# Shaping a nanobody against a halobacterial DUF3194 protein

Picture a stretch of helix, the arginine-bearing turn that follows it, and a loop from farther along the chain. This is the surface our nanobody covers on its target, a DUF3194 domain-containing protein from Halobacteria.

The target: MPTAETVVNTAAEAAEGVIFSRYRQSTVRDIDITVTFENQILDVDIYLNVPEEASPEADAVIEDAITAAESAVDDLHAHSE

The starting nanobody: QVQLQESGGGLVQPGGSLRLSCAASGSISDFNNMGWYRQDPGKGRELVALIFSDGRTIYAGSVKGRFTISRDNAKNTVYLEMSSLKPEDTAVYYCNANAFVDDILSEEFWGQGTQVTVSS

Predicted starting complex, target first:
């Protein structure tokens, strides 16, 4: 049975993993991943500051990272009951 | 031009084991990271495991302790050793690889996917 802390850490780790699979650490000027899990509602918010010319595009990477975080938590819920 | 070819998927009973492999071919041999994602029908693609060129690994919480990612740089291949498999691990598993072209550009590659089915 996962705690809220475990849910939050799982989501954050998944999001971070996706972001740094797409950008060198040196490319990322600033990153802030905020995850809350209250009343069985997961909220993932990502601030990512990379150079404007960086590829892949930051919005696409953020979307993928949020999706990965949400999917990882959904899988955790399915197993824990 | 890079191609990723997955292998090792299949049907296995709960508690069983499988070893997935993904071989990269083409002009790139120094990927910064390689990894595995999986997707159930109707769900988003979930990170399973990543391995970086410095040896650092990241695992999804649901697979930590059961799955092990490794890479063989001489063969340009990444592996996923899956043990204690559960029906919930049933998914299409996709290989992913990323090469950083310069300070701000990367190239991302995906395989075609391999089906893993865990059922009695």
């Amino acid at each position: 049975m996962p705690t809220a802390e475990t849910v939050v850490n799982t989501a954050a780790e998944a999001a971070e993993g996706v972001i740094f699979s797409r950008y060198r650490q040196s490319t990322v000027r600033d990153i802030d991943i905020t995850v809350t899990f209250e009343n069985q509602i997961l909220d993932v918010d990502i601030y990512l500051n990379v150079p404007e010319e960086a590829s892949p595009e930051a919005d696409a990477v953020i979307e993928d990272a949020i999706t990965a975080a949400e999917s990882a938590v959904d899988d955790l819920h399915a197993h824990s009951e | 031009q890079v191609q990723l070819q997955e292998s090792g998927g299949g049907l296995v009973q709960p508690g069983g084991s499988l070893r997935l492999s993904c071989a990269a071919s083409g002009s790139i041999s120094d990927f910064n990271n390689m990894g595995w994602y999986r997707q159930d029908p109707g769900k988003g693609r979930e990170l399973v495991a990543l391995i970086f060129s410095d040896g650092r690994t990241i695992y999804a919480g649901s697979v930590k302790g059961r799955f092990t990612i490794s890479r063989d740089n001489a063969k340009n291949t990444v592996y996923l050793e899956m043990s204690s498999l559960k029906p919930e691990d049933t998914a299409v598993y996709y290989c992913n690889a990323n090469a950083f072209v310069d300070d701000i550009l990367s190239e991302e590659f995906w395989g075609q996917g391999t089906q893993v089915t865990v059922s009695s």

We number each chain sequentially, without an antibody scheme. Every structure and outcome here is a computed prediction, and real binding may differ.

At the outset, the binder's CDR1 and CDR2 meet the target helix at G17 and S21, while CDR3 runs along target R22 to R24 and reaches T27 and the E53 to S55 loop. Each step makes substitutions in the binder and is compared with the parent sequence, the best design so far.

## F100L, I104L and S106R

Carrying F100L, I104L and S106R, the binder is predicted to bind less well. In the parent's CDR3, F100 covers target S21 to R24, I104 rests against target T27, E53 and A54, and S106 hydrogen-bonds to the target backbone. The variant cannot be placed reliably, and we cannot single out a cause.

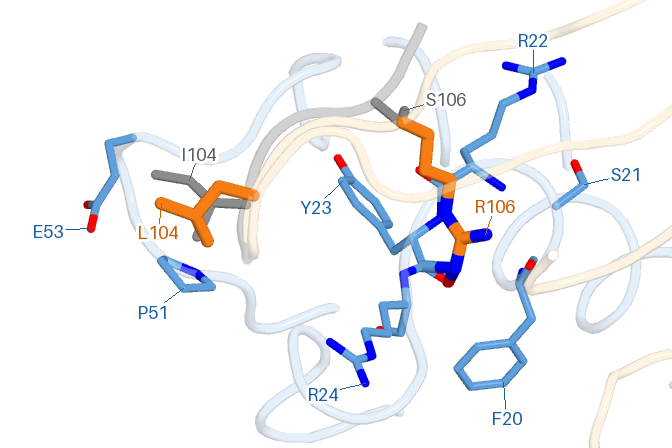
I104L and S106R near target F20 to R24, P51 and E53, with old side chains gray, new ones orange and target residues blue. Each close-up shows one of several predicted models, with close polar atoms joined by dashes; some don't hold up in repeat predictions, and the text doesn't count them.

## L105G

The L105G variant is predicted to outperform the parent. This CDR3 leucine leans on target S55, which glycine only grazes. Binder N32 gains a hydrogen bond to the target's S21 backbone, and binder N98 meets target R22. Perhaps glycine's flexibility lets the loop settle. We carry it forward.

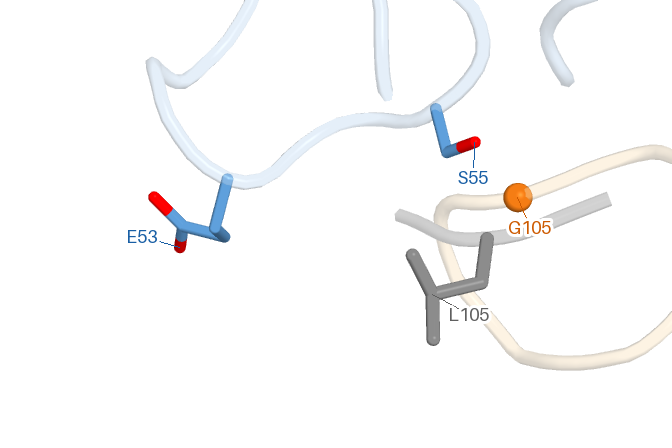
L105G beside target E53 and S55.

## I58T

The I58T variant loses predicted affinity. In CDR2, isoleucine sits against target A14, whereas the smaller, polar threonine just brushes target E13. The binder shifts, and its framework G61 loses a backbone hydrogen bond to target S71. The nonpolar contact may help hold this orientation.

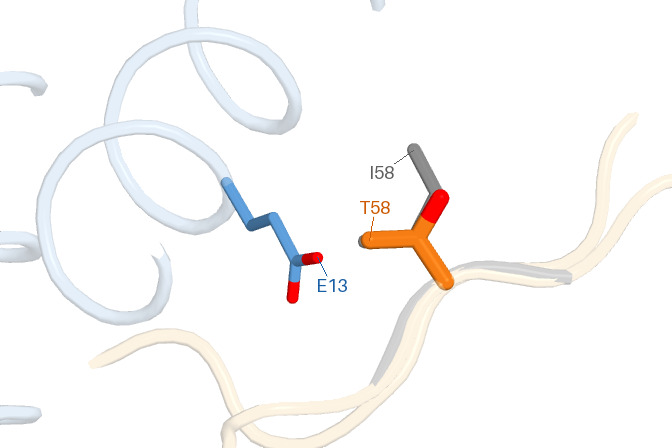
I58T near target E13, with the old binder laid onto the new pose.

## N33A, N98Y and D103E

Together, N33A, N98Y and D103E leave predicted affinity about the same. Alanine in CDR1 gives up a hydrogen bond to target S21, tyrosine in CDR3 adds one to target R22, and glutamate keeps the backbone bond to target T27. Loss and gain may cancel. The parent stays.

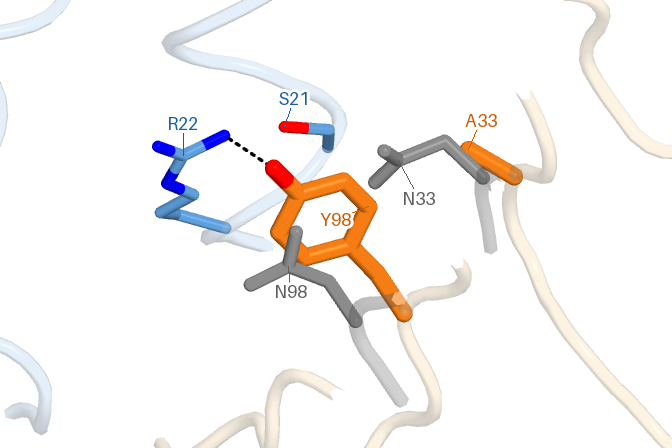
N98Y and N33A beside target S21 and R22.

## N98H

For N98H, we compute essentially unaltered binding. Histidine keeps asparagine's contact with target R22 and adds a hydrogen bond, so an extra bond need not bring a gain. The parent stays.

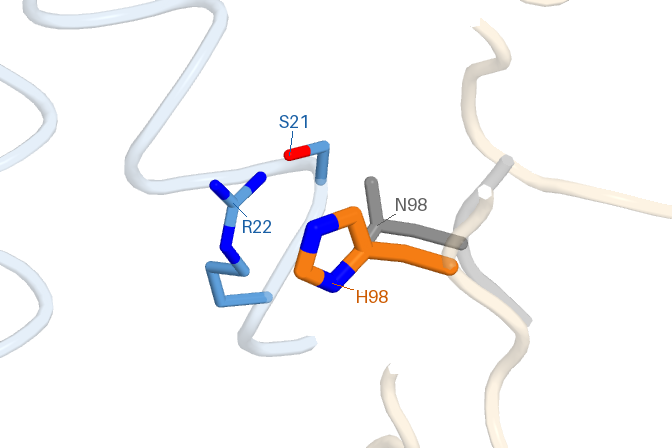
N98H beside target S21 and R22.

## F100E, I104H and E108W

With F100E, I104H and E108W, predicted binding is badly impaired. The substitutions put polar groups at nonpolar CDR3 contacts and remove the acid that pairs with target R22. No dependable placement emerges, and any of them could be responsible.

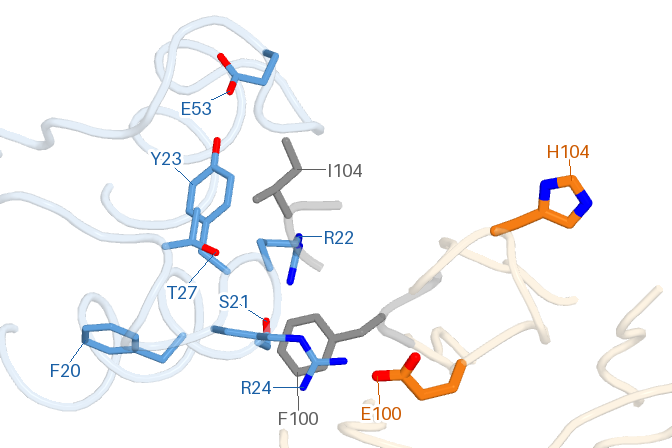
I104H and F100E near target F20 to R24, T27 and E53, with the variant laid onto the earlier pose.

## R56I

In the model, R56I performs on par with the parent, which we keep. This CDR2 arginine skims target G17, and isoleucine skims target E13. Such marginal contact may explain why the charge is dispensable here.

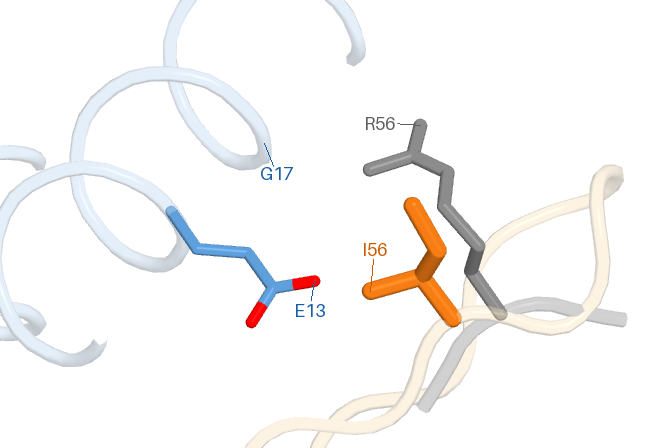
R56I near target E13 and G17.

## N33S, N98H and D102T

The variant with N33S, N98H and D102T gains predicted affinity. Serine loosens the contact with target S21, histidine hydrogen-bonds to target R22, and threonine, like the aspartate before it, hardly reaches target R24. Binder F100 regains contact with target R22. N98H alone was neutral, so the gain seems to need at least one of its companions. All three go forward.

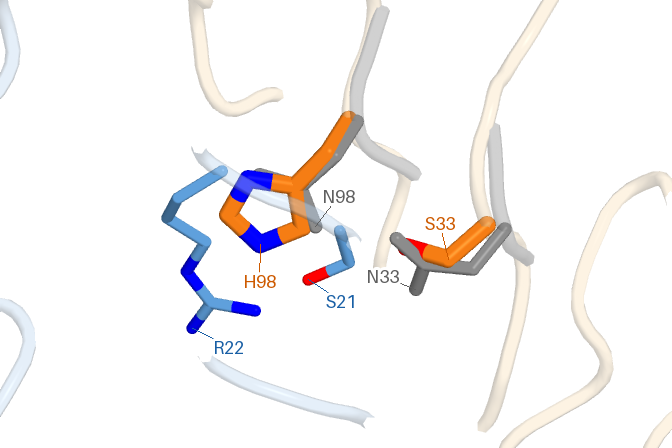
N98H and N33S beside target S21 and R22.

## F52Y and R56K

F52Y with R56K roughly preserves predicted affinity. In CDR2, tyrosine keeps phenylalanine's contacts with target G17 and S21 and adds a hydrogen bond to the target's V18 backbone. Lysine makes no lasting contact, and binder F100 slips off target R22. The parent stays.

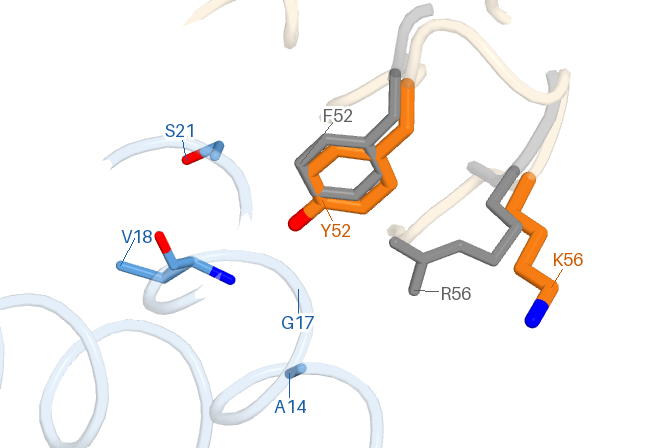
F52Y and R56K near target A14, G17, V18 and S21.

## F52L

For F52L, we compute tighter binding. Leucine lies only lightly against target G17, F20 and S21, but binder S33 now settles against target S21, and binder I58 against target G17. A smaller side chain plausibly lets its neighbors approach the helix. This becomes the parent sequence.

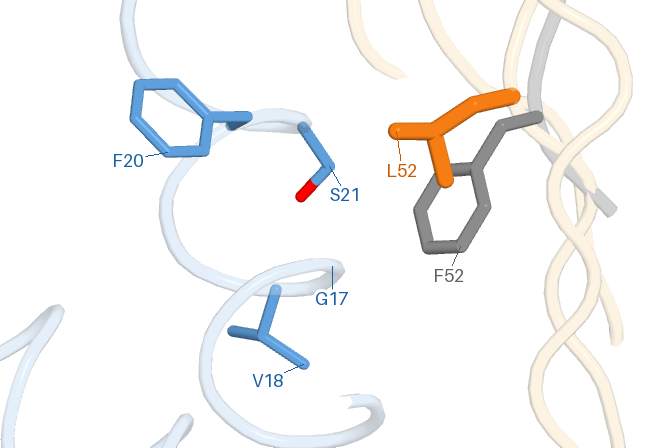
F52L beside target G17, V18, F20 and S21.

## R56H, F100Y and G105A

Carrying R56H, F100Y and G105A, the binder is predicted to bind far more weakly. Histidine loses arginine's faint contacts, tyrosine adds a hydrogen bond to the target's F20 backbone, and alanine still grazes target S55. Binder E108 even gains a salt bridge to target R22. These contacts do not explain the drop.

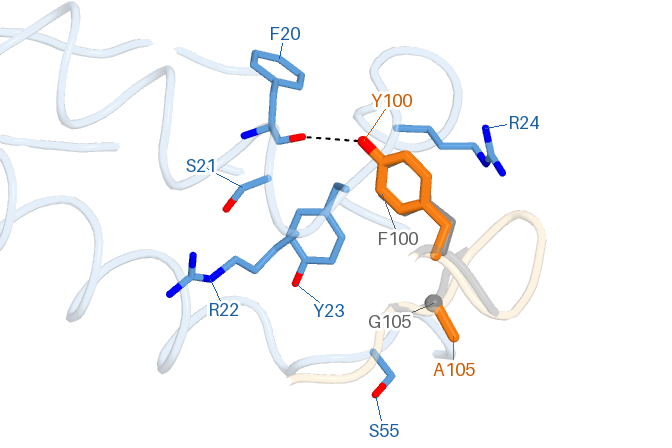
F100Y and G105A near target F20 to R24 and S55.

## F100I

The F100I variant is predicted to fare far worse than the parent. Phenylalanine spans target Y23 and R24, while isoleucine reaches only R24, and binder G61 loses its bond to target S71. In this orientation, the shorter, branched side chain seems to cover the turn poorly.

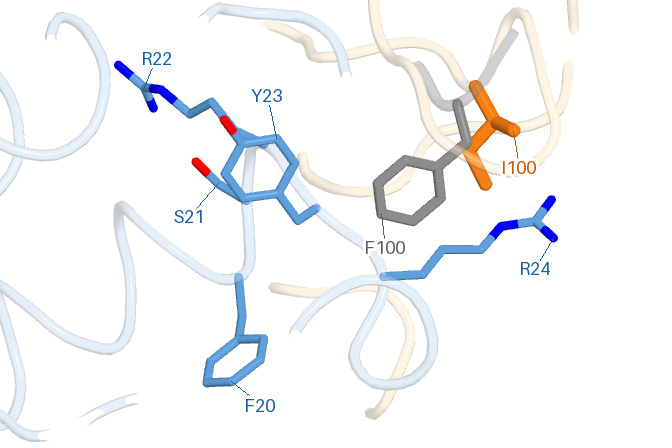
F100I against target F20 to R24.

## I58T on the L52 parent

Here I58T loses predicted affinity. Isoleucine touches target A14 and G17, and threonine keeps only A14. Glycine leaves a helix surface exposed, and the larger nonpolar side chain probably covers it better.

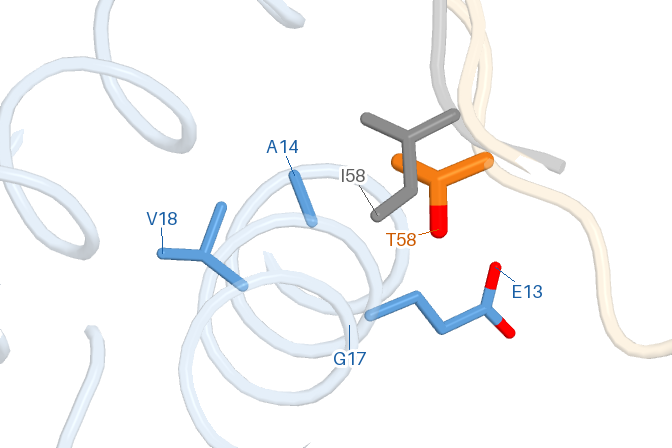
I58T beside target E13, A14, G17 and V18.

## R56Y

R56Y severely compromises predicted affinity. Arginine brushes target E16, G17, F20 and Q25, whereas tyrosine grazes target A14 and A72 in a shifted pose. Binder I58 leaves target A14 and G17, though new hydrogen bonds join binder S33 to target R22 and binder Y37 to target D64. A rigid ring may not fit where arginine lies.

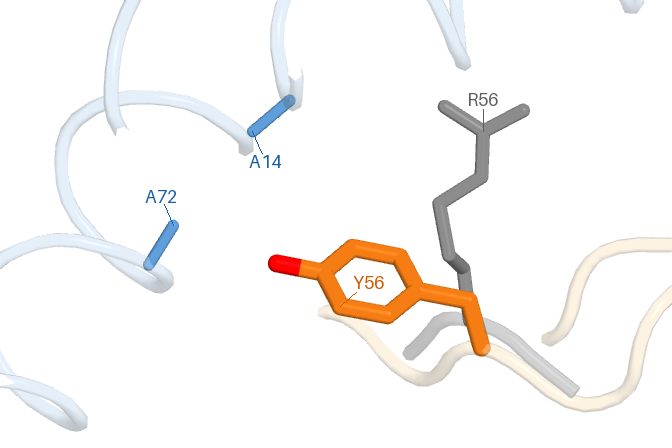
R56Y near target A14 and A72, with the old binder laid onto the new pose.

## F100W

For F100W, we compute much weaker binding. Tryptophan keeps the contacts with target Y23 and R24 and adds R22, so lost contact is no explanation. Its bulk may strain the fit.

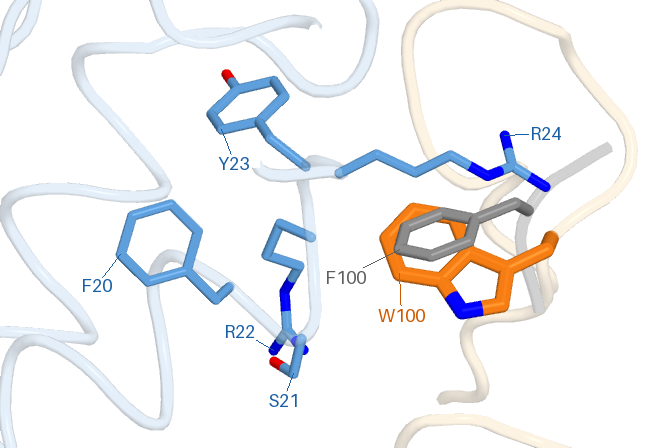
F100W against target F20 to R24.

## I58T and F100I

Carrying I58T and F100I together, the binder improves in predicted binding, although each alone harmed this same parent. The pose shifts. T58 moves to target T67 and A68, and I100 now covers target S21 through R24. Binder S33 hydrogen-bonds to target R22, and framework Y37 to target D64. Those bonds also appeared with R56Y, so they are not sufficient. More likely, both new side chains suit the new orientation. We keep the pair.

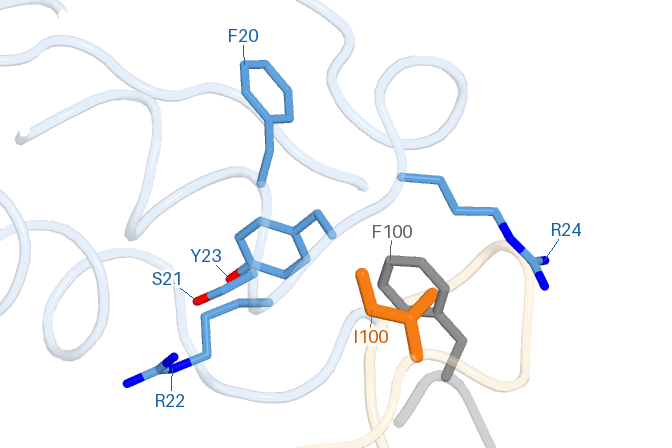
F100I against target F20 to R24.

## What the target wants

The best design carries N33S, F52L, I58T, N98H, F100I, D102T and L105G. It has a confidently modelled interface and is predicted to bind far better than the start.

Its sequence: QVQLQESGGGLVQPGGSLRLSCAASGSISDFNSMGWYRQDPGKGRELVALILSDGRTTYAGSVKGRFTISRDNAKNTVYLEMSSLKPEDTAVYYCNAHAIVTDIGSEEFWGQGTQVTVSS

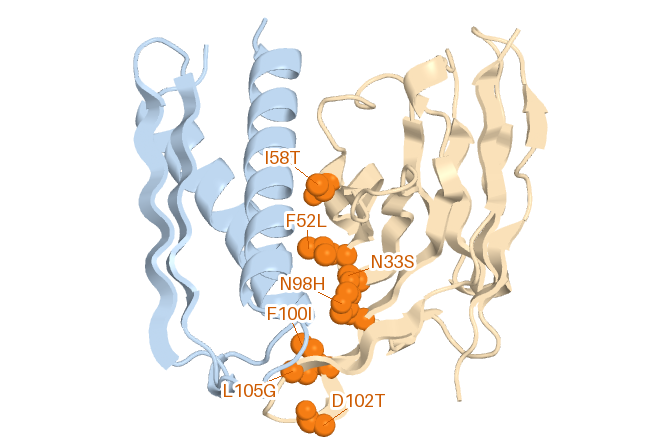
The final complex, target pale blue and binder pale orange, with side chains that differ from the start as orange spheres.

The predictions favor a binder that surrounds the target's S21 to R24 turn. Binder S33, H98 and S106 offer polar groups to target R22, nonpolar I100 covers the turn, and acidic D103 pairs with target R24. Backbone bonds from binder I104 and S106 hold target S55, with glycine favored between them.

Along the target's G17 and V18, the favored design uses leucines at binder positions 50 and 52. Its framework reaches a second helical stretch, with Y37 bonding to target D64, L47 against target D64 and T67, and basic K64 pairing with target D75.

The predictions argue against tryptophan at binder position 100, tyrosine at 56, and replacing several CDR3 anchors at once. Above all, they favor choosing positions 58 and 100 together: isoleucine with phenylalanine in the earlier orientation or, better, threonine with isoleucine in the shifted one.